Target, a bacterial thiosulfate sulfurtransferase: MLGMLTLPGPIADVGWLRDHLEHPGLHIADVRWALTGPPGRERYAEGHLPGAIFLDAEKELSSPGEGPGRHPVPTGEKLARILGERGIGDEHAVVAYDDAGGSIAARLWWLFRHYGHGGRCAVLDGGIDAWTDAGLPLSTEVASHAPATWTPRATRDDLVDTATVEASLGGATLLLDARAGERYRGETEPVDPRPGHIPGALSAPWADNLGADGRFRSAGELRGRYAALGVEERPTVVYCGSSLTATHDLLAMELAGIEGASLYEGSWSHWSTDPSRPAATGPEP

Starting design, a 63-residue minibinder: MSEKEEIYLEKIEYFESIFEIHEKMAEKLGKNTSEEDRERFLKNFKALLDLYIEVVEEYLESR

Backbone model:
């Protein structure tokens, strides 16, 4: 039948996407989301990459109220229904984009990997801003694609719960906190009930995976970053506020050629709901 | 209800779920909770209210 489109890697640049925009095996997913400011669906309506569909990071790429924390991972069955209804099937490649450094788009990349579709989703390097900065047009036309079948495959063993993280404290597991440093140190906490971080966790803000131009750092730079944190020597778990943006660190590790790290699903949003769980503040683990 | 209005109401509903998390934390606080932990809880709750006010202002400005 149709040959499957091969993505250039976990990230795709604007030039690659521009050159493949009309390819029938490619779908583009707008996953813009932010806690404040215009909702992503409104931003999509105002302008999006030509042919892009919208996926709601909170309601569709998460299952709020049905698992731990603010953005529990959806089941493969739910994700399959959402993707299929938008026309994304097993034969398609997907490029996801946001306006937040890839930190929300990486969630879709991670979900594809988690459900056995590794290599079928890439994040647009530089997001929608890189597209418009290159002088490329946006569309206001709501994309409509024939429904397709997306089939969850063997689930990867890369998701851990609060009980697992609790049991790991003081042991061999390396915890990385992908949140901004001021949240790690407990200087600000706008949404979760306690400030600070999980004791022993190292600060690894996802924003530091990007250069000044908003693009991912080189594979060599990223390898150096994560090697300095000890990722190559210890089983590693990454968390953030709610497990959306922690996927950016996981994507960066893949760019660096580092495998085997897991996502803490509940992240700080679940950890912080029980005052009996320990919390640290300040710059130290 | 307009499509735009519905989108903003969904964002407000999201904040309602965050308030529920804070209510669960408050249920676990008791007379044995340190003054420091109670002050941290209140500080965080005030920050959440400030964000909620921002969301409501965005909704009003969008009308």

The site was made mostly of target loops, taking in the stretch from L35 to E42, R70 and H71, the proline-rich run from E189 to P195, and T273 and P275. The binder laid two helices across it. The first reached from the target's E42 at one end to P275 at the other, while the second lay mainly against the proline-rich run. All structures here were predicted, and every verdict on binding was computed from their interfaces rather than measured. Each candidate was made from, and compared with, the best design up to that point, called the parent sequence.

The first candidate carried F41H, in the binder's second helix, and it ranked worse. F41 had only grazed the target's P193, and with histidine the model could not place the binder reliably. So slight a contact did not explain the setback, and the swap was dropped.

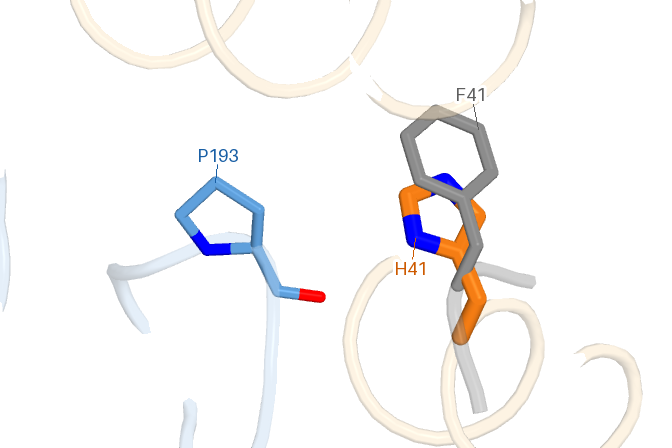
F41H beside the target's P193, with the old side chain in gray, the new one in orange and target residues in blue. Each close-up shows one of several predicted models, with close polar atoms joined by dashes; only those that persist from model to model count as bonds in the text.

I21E and K28Q came together in the first helix, and predicted binding was essentially unchanged. I21 had rested against the target's R70 and P193, whereas glutamate merely brushed P193 and T273. Q28 stayed against target P275 but lacked the lysine's hydrogen bond to the T273 backbone. New backbone hydrogen bonds from the binder's K43 and N44 may have offset these losses. The parent sequence stayed as it was.

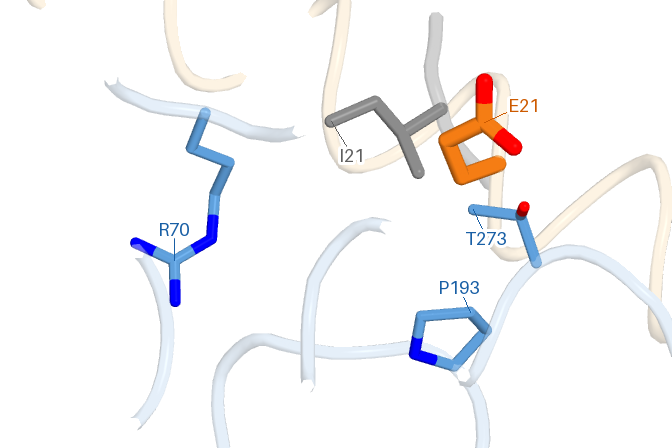
I21E with the target's R70, P193 and T273.

With I18M in the first helix and V55A in the second, the design was less likely to bind, by the model. I18 had leaned on the target's R70, and V55 had lightly touched target L35 and T36. No dependable pose emerged, so there were no new contacts to examine, and the blame could not be divided between the swaps. Neither was kept.

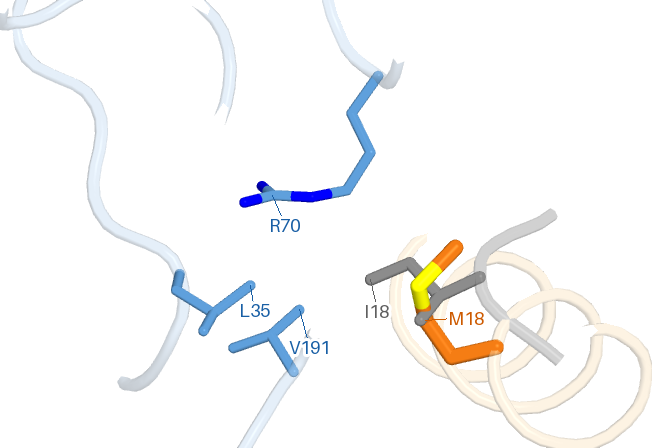
I18M with the target's L35, R70 and V191.

K4Q, near the start of the first helix, was predicted to be damaging. The lysine had formed a salt bridge with the target's E42. Glutamine can make hydrogen bonds but has no charge, and the model no longer settled on a binding position. The charge pair probably helped to hold this end of the helix, and K4 was retained.

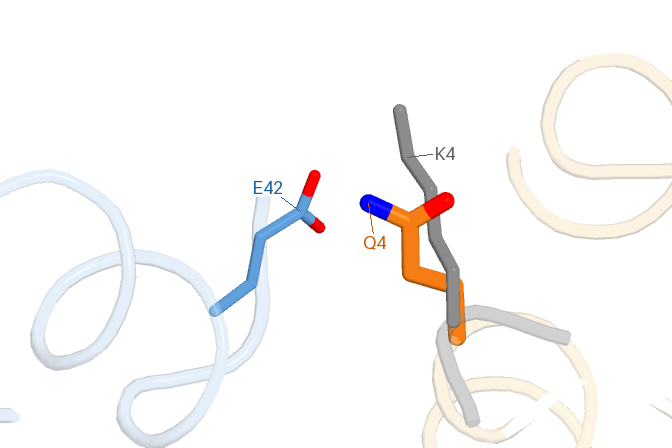
K4Q and the target's E42.

Next came K11D, also in the first helix, which reduced predicted binding. K11 had lain against the target's T36 and donated hydrogen bonds to the backbone at L35 and G37. Aspartate is short and negative, and cannot donate to backbone carbonyls, which plausibly explained why no trustworthy pose was found. The swap was discarded.

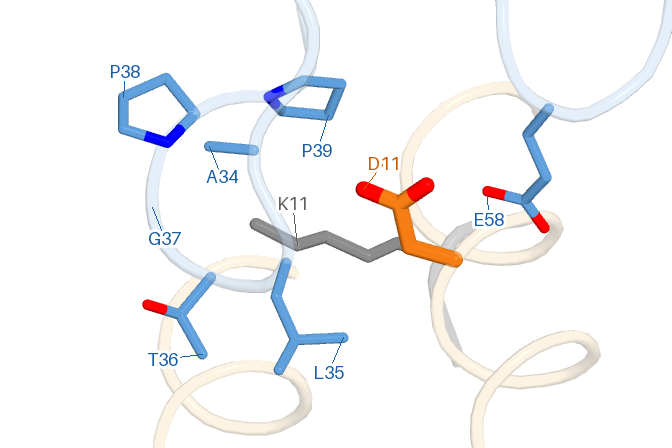
K11D with the target's A34 to P39 and E58.

M25F, farther along that helix, improved predicted binding. Methionine had sat among the target's P193, R194, T273 and P275. Phenylalanine kept all these neighbours and also reached S272, while the binder's L29 came to rest on P275. A broad, rigid ring probably suited a patch lined with prolines, whose own rings pack well against aromatic faces. This candidate became the parent sequence.

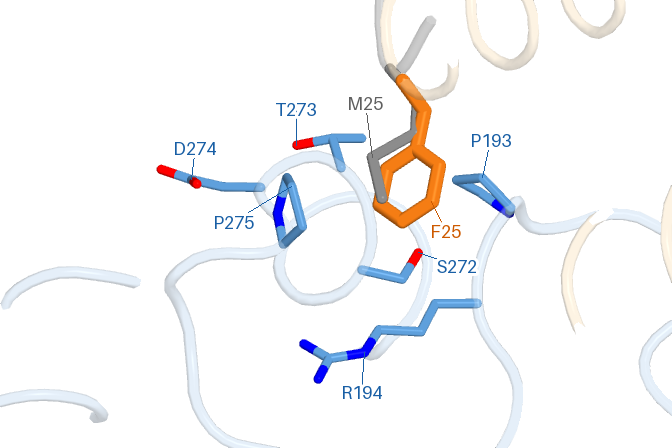
M25F among the target's P193, R194 and S272 to P275.

A candidate combining I18F with R40G ranked better. In the first helix, F18 kept the isoleucine's contact with the target's R70 and extended to V191. In the second, glycine gave up most of the arginine's packing on target P195, while the binder's D37 gained a salt bridge with target R194. Since methionine at position 18 had been part of a poorer candidate, ring shape may have mattered more than greasiness alone, but neither swap was tested separately. Both were carried forward.

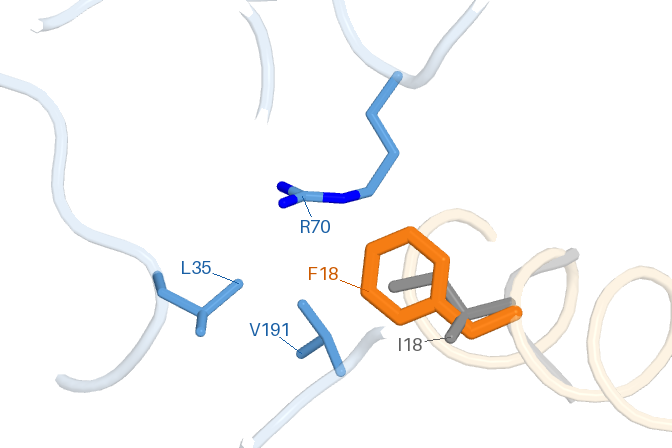
I18F with the target's L35, R70 and V191.

E36K, F41H and A47Q, all in the second helix, were together predicted to be advantageous. Alanine at position 47 had hardly reached the target, whereas glutamine hydrogen-bonded to target T188 and the E189 backbone and lay against P190. K36 just brushed target T281, where the glutamate had made no lasting contact. H41 sat on target P193, as F41 did in the parent sequence. The glutamine offered the clearest explanation, though it was not isolated. All the swaps were kept, including F41H, which had ranked worse alone in the starting design.

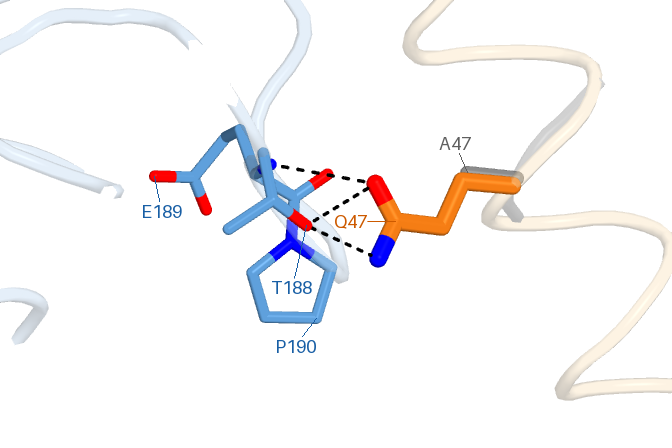
A47Q with the target's T188, E189 and P190.

After I7F, in the first helix, the design was more likely to bind, by the model. Isoleucine had covered the target's P39 and R41, and phenylalanine spread to E42 as well. The binder's neighbouring Y8 also picked up target P38. Here too an aromatic face lay against a proline, and its greater area was the likely benefit. F7 joined the parent sequence.

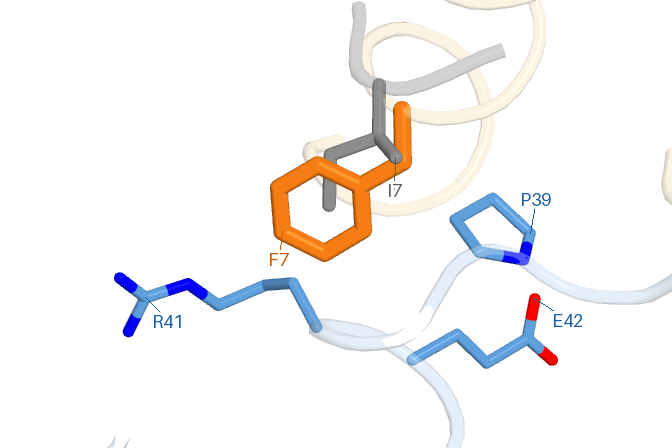
I7F with the target's P39, R41 and E42.

Y8W and H22I, both in the first helix, greatly reduced predicted binding. Y8 had lain across the target's P38, P39 and E42 and hydrogen-bonded to E42. Tryptophan, bulkier and lacking the hydroxyl, ended up on T36 and G37 instead. H22 had touched target P193 and bonded to the V191 backbone, whereas isoleucine made no persistent contact. The whole binder shifted, and its K11 lost backbone hydrogen bonds. Either swap could have been responsible, and both were rejected.

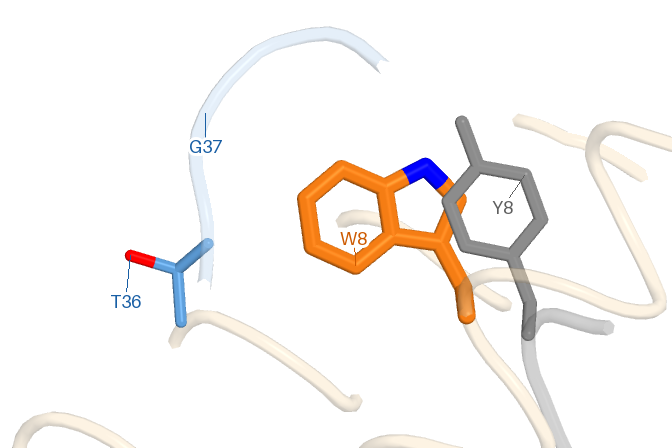
Y8W with the target's T36 and G37, the old binder overlaid on the new pose.

Pairing K11R with N44A improved predicted binding. Lysine had been bonding to the target backbone at A34 and G37, and arginine added L35 and lay against T36. Its guanidinium group can serve several carbonyls at once, which fitted the poor showing of aspartate here. In the second helix, A44 still nestled against target E189 and P193, without the asparagine's backbone hydrogen bonds. The binder's K36 also gained a hydrogen bond to target T281. The pair shared the credit and entered the parent sequence.

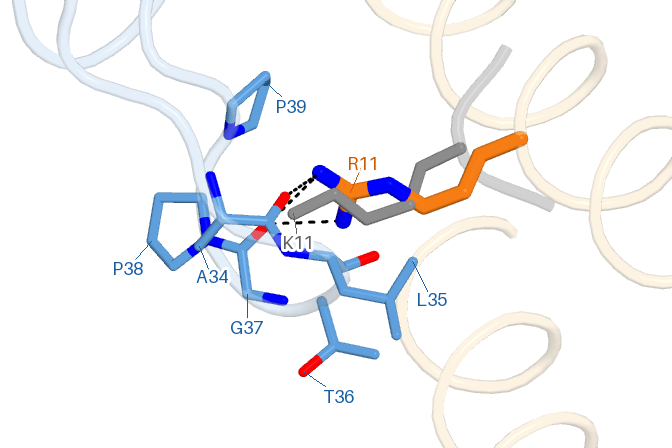
K11R along the target's A34 to P39.

K36L, early in the second helix, ranked worse. The lysine had rested on the target's T281 and hydrogen-bonded to it, while leucine found no stable partner. Some distant contacts of the first helix slipped too. The position apparently called for a long side chain with a hydrogen-bond donor at its tip, and the lysine stayed.

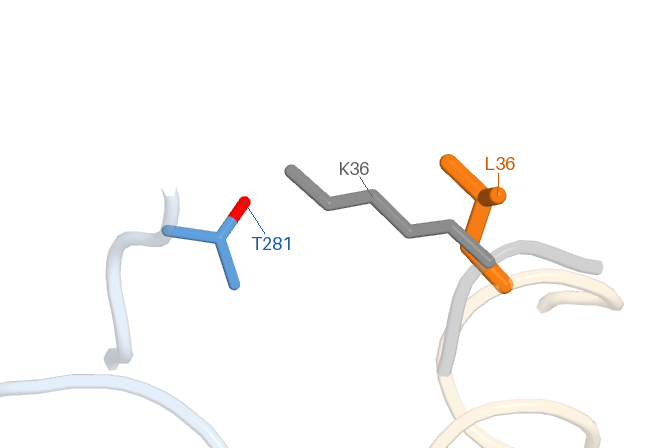
K36L and the target's T281.

The second-helix swaps K43R and E58N were predicted to be tolerated, with no clear gain or loss. Arginine did not reproduce the lysine's hydrogen bonds to the target backbone at G186 and E187. N58 only skimmed target T36, giving up the glutamate's bond to the G37 backbone. Meanwhile the binder's R11 formed a salt bridge with the target's own E58, perhaps in compensation. Neither swap was adopted.

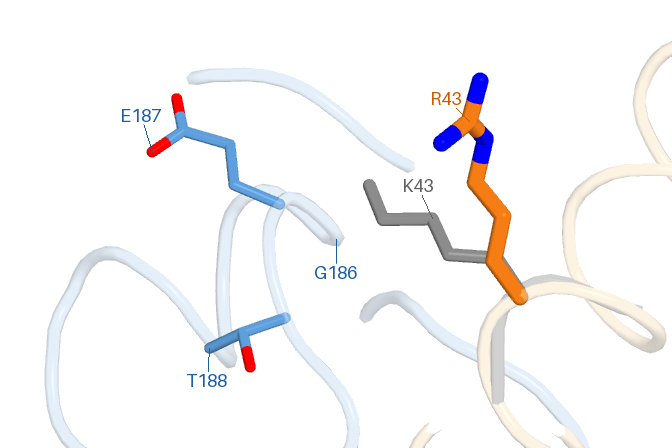
K43R with the target's G186, E187 and T188.

F15V in the first helix and D37P in the second left predicted binding about the same. Valine scarcely reached the target's L35, on which F15 had rested, and proline removed the salt bridge with target R194. The binder's F7, Y8 and R11 gained some packing, but the contacts did not clearly explain why the losses cost so little. The parent sequence was left alone.

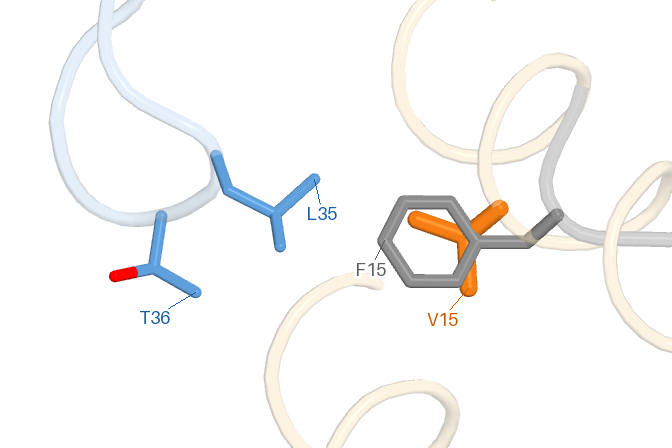
F15V with the target's L35 and T36.

A candidate bearing E3Y and F25E, both in the first helix, ranked far worse. Y3 lay against the target's P39 and R41, where glutamate had only grazed R41. E25, however, kept just target R194 and P275, losing the ring's contacts with P193, S272 and T273. Putting a charge into the patch where phenylalanine had beaten methionine was the likelier cause, though the tyrosine could not be cleared. Both swaps were set aside.

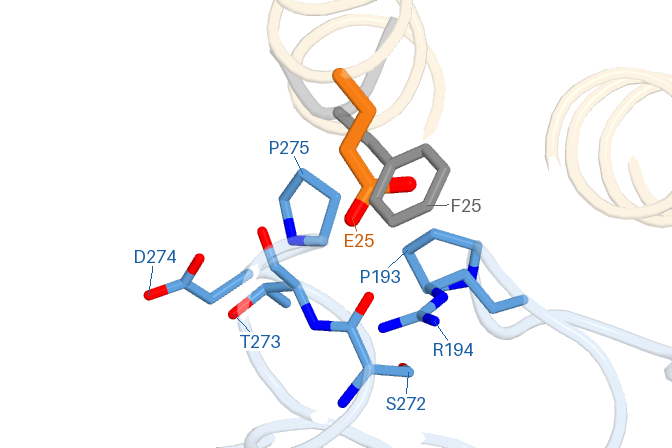
F25E among the target's P193, R194 and S272 to P275.

With T33A and E58K, predicted binding was improved. Position 33, in the loop between the binder's helices, had no regular target contact before or after. In the second helix, K58 hydrogen-bonded to the target's T36 backbone, replacing the glutamate's bond to G37. The binder's R11 again paired with target E58, as it had in the candidate containing asparagine at position 58. That bridge alone was therefore an unlikely explanation, and the lysine's own bond or a local effect of the alanine may have contributed. Both swaps were kept.

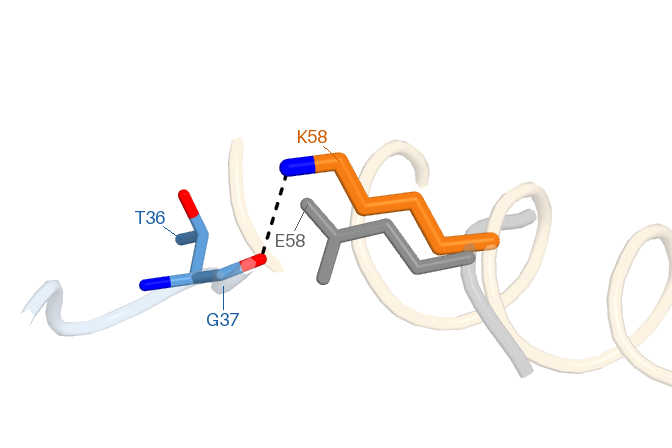
E58K with the target's T36 and G37.

That candidate was the best of the run. It ranked far better than the starting design, and its interface was predicted with confidence.

Final design: MSEKEEFYLERIEYFESFFEIHEKFAEKLGKNASEKDREGHLKAFKQLLDLYIEVVEKYLESR

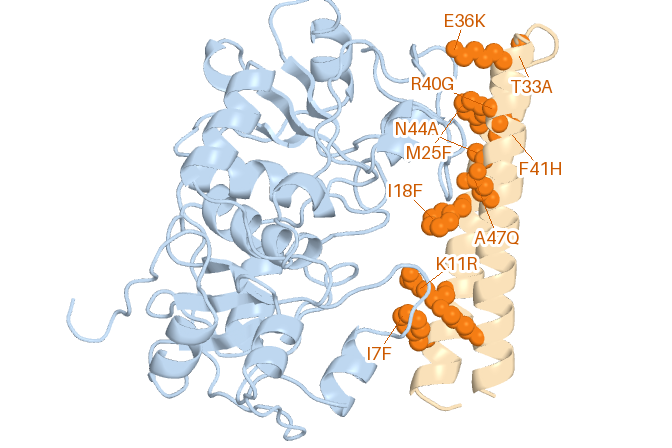
The whole final complex, with the target in pale blue, the binder in pale orange and the side chains that differ from the start as orange spheres.

Against this target, the predictions favored aromatic rings on the first helix, laid over exposed nonpolar patches. The best-supported were F25, between the target's P193 and P275, and F7, on target P39, since each helped as a lone swap. F18, against target R70 and V191, fitted the same pattern but arrived with another change.

They also favored long, positively charged side chains at particular points: binder position 4 facing the target's E42, position 11 facing the L35 backbone and E58, and position 36 facing T281. Q47 against target T188 and E189, and K58 against the T36 backbone, were hydrogen-bond donors supported only as parts of combined changes. Binder positions 15, 21, 28, 37 and 43 looked more forgiving in the pairs tried, and position 44 could manage with alanine.

The predictions argued against neutralizing K4, putting an acid at position 11 or, with less certainty, at 25, and replacing K36 with leucine. They also favored keeping Y8 and H22 over the tryptophan and isoleucine tried together there. In these models, larger or greasier side chains helped only where the target offered a matching surface, and polar groups facing its loop backbones were often worth keeping.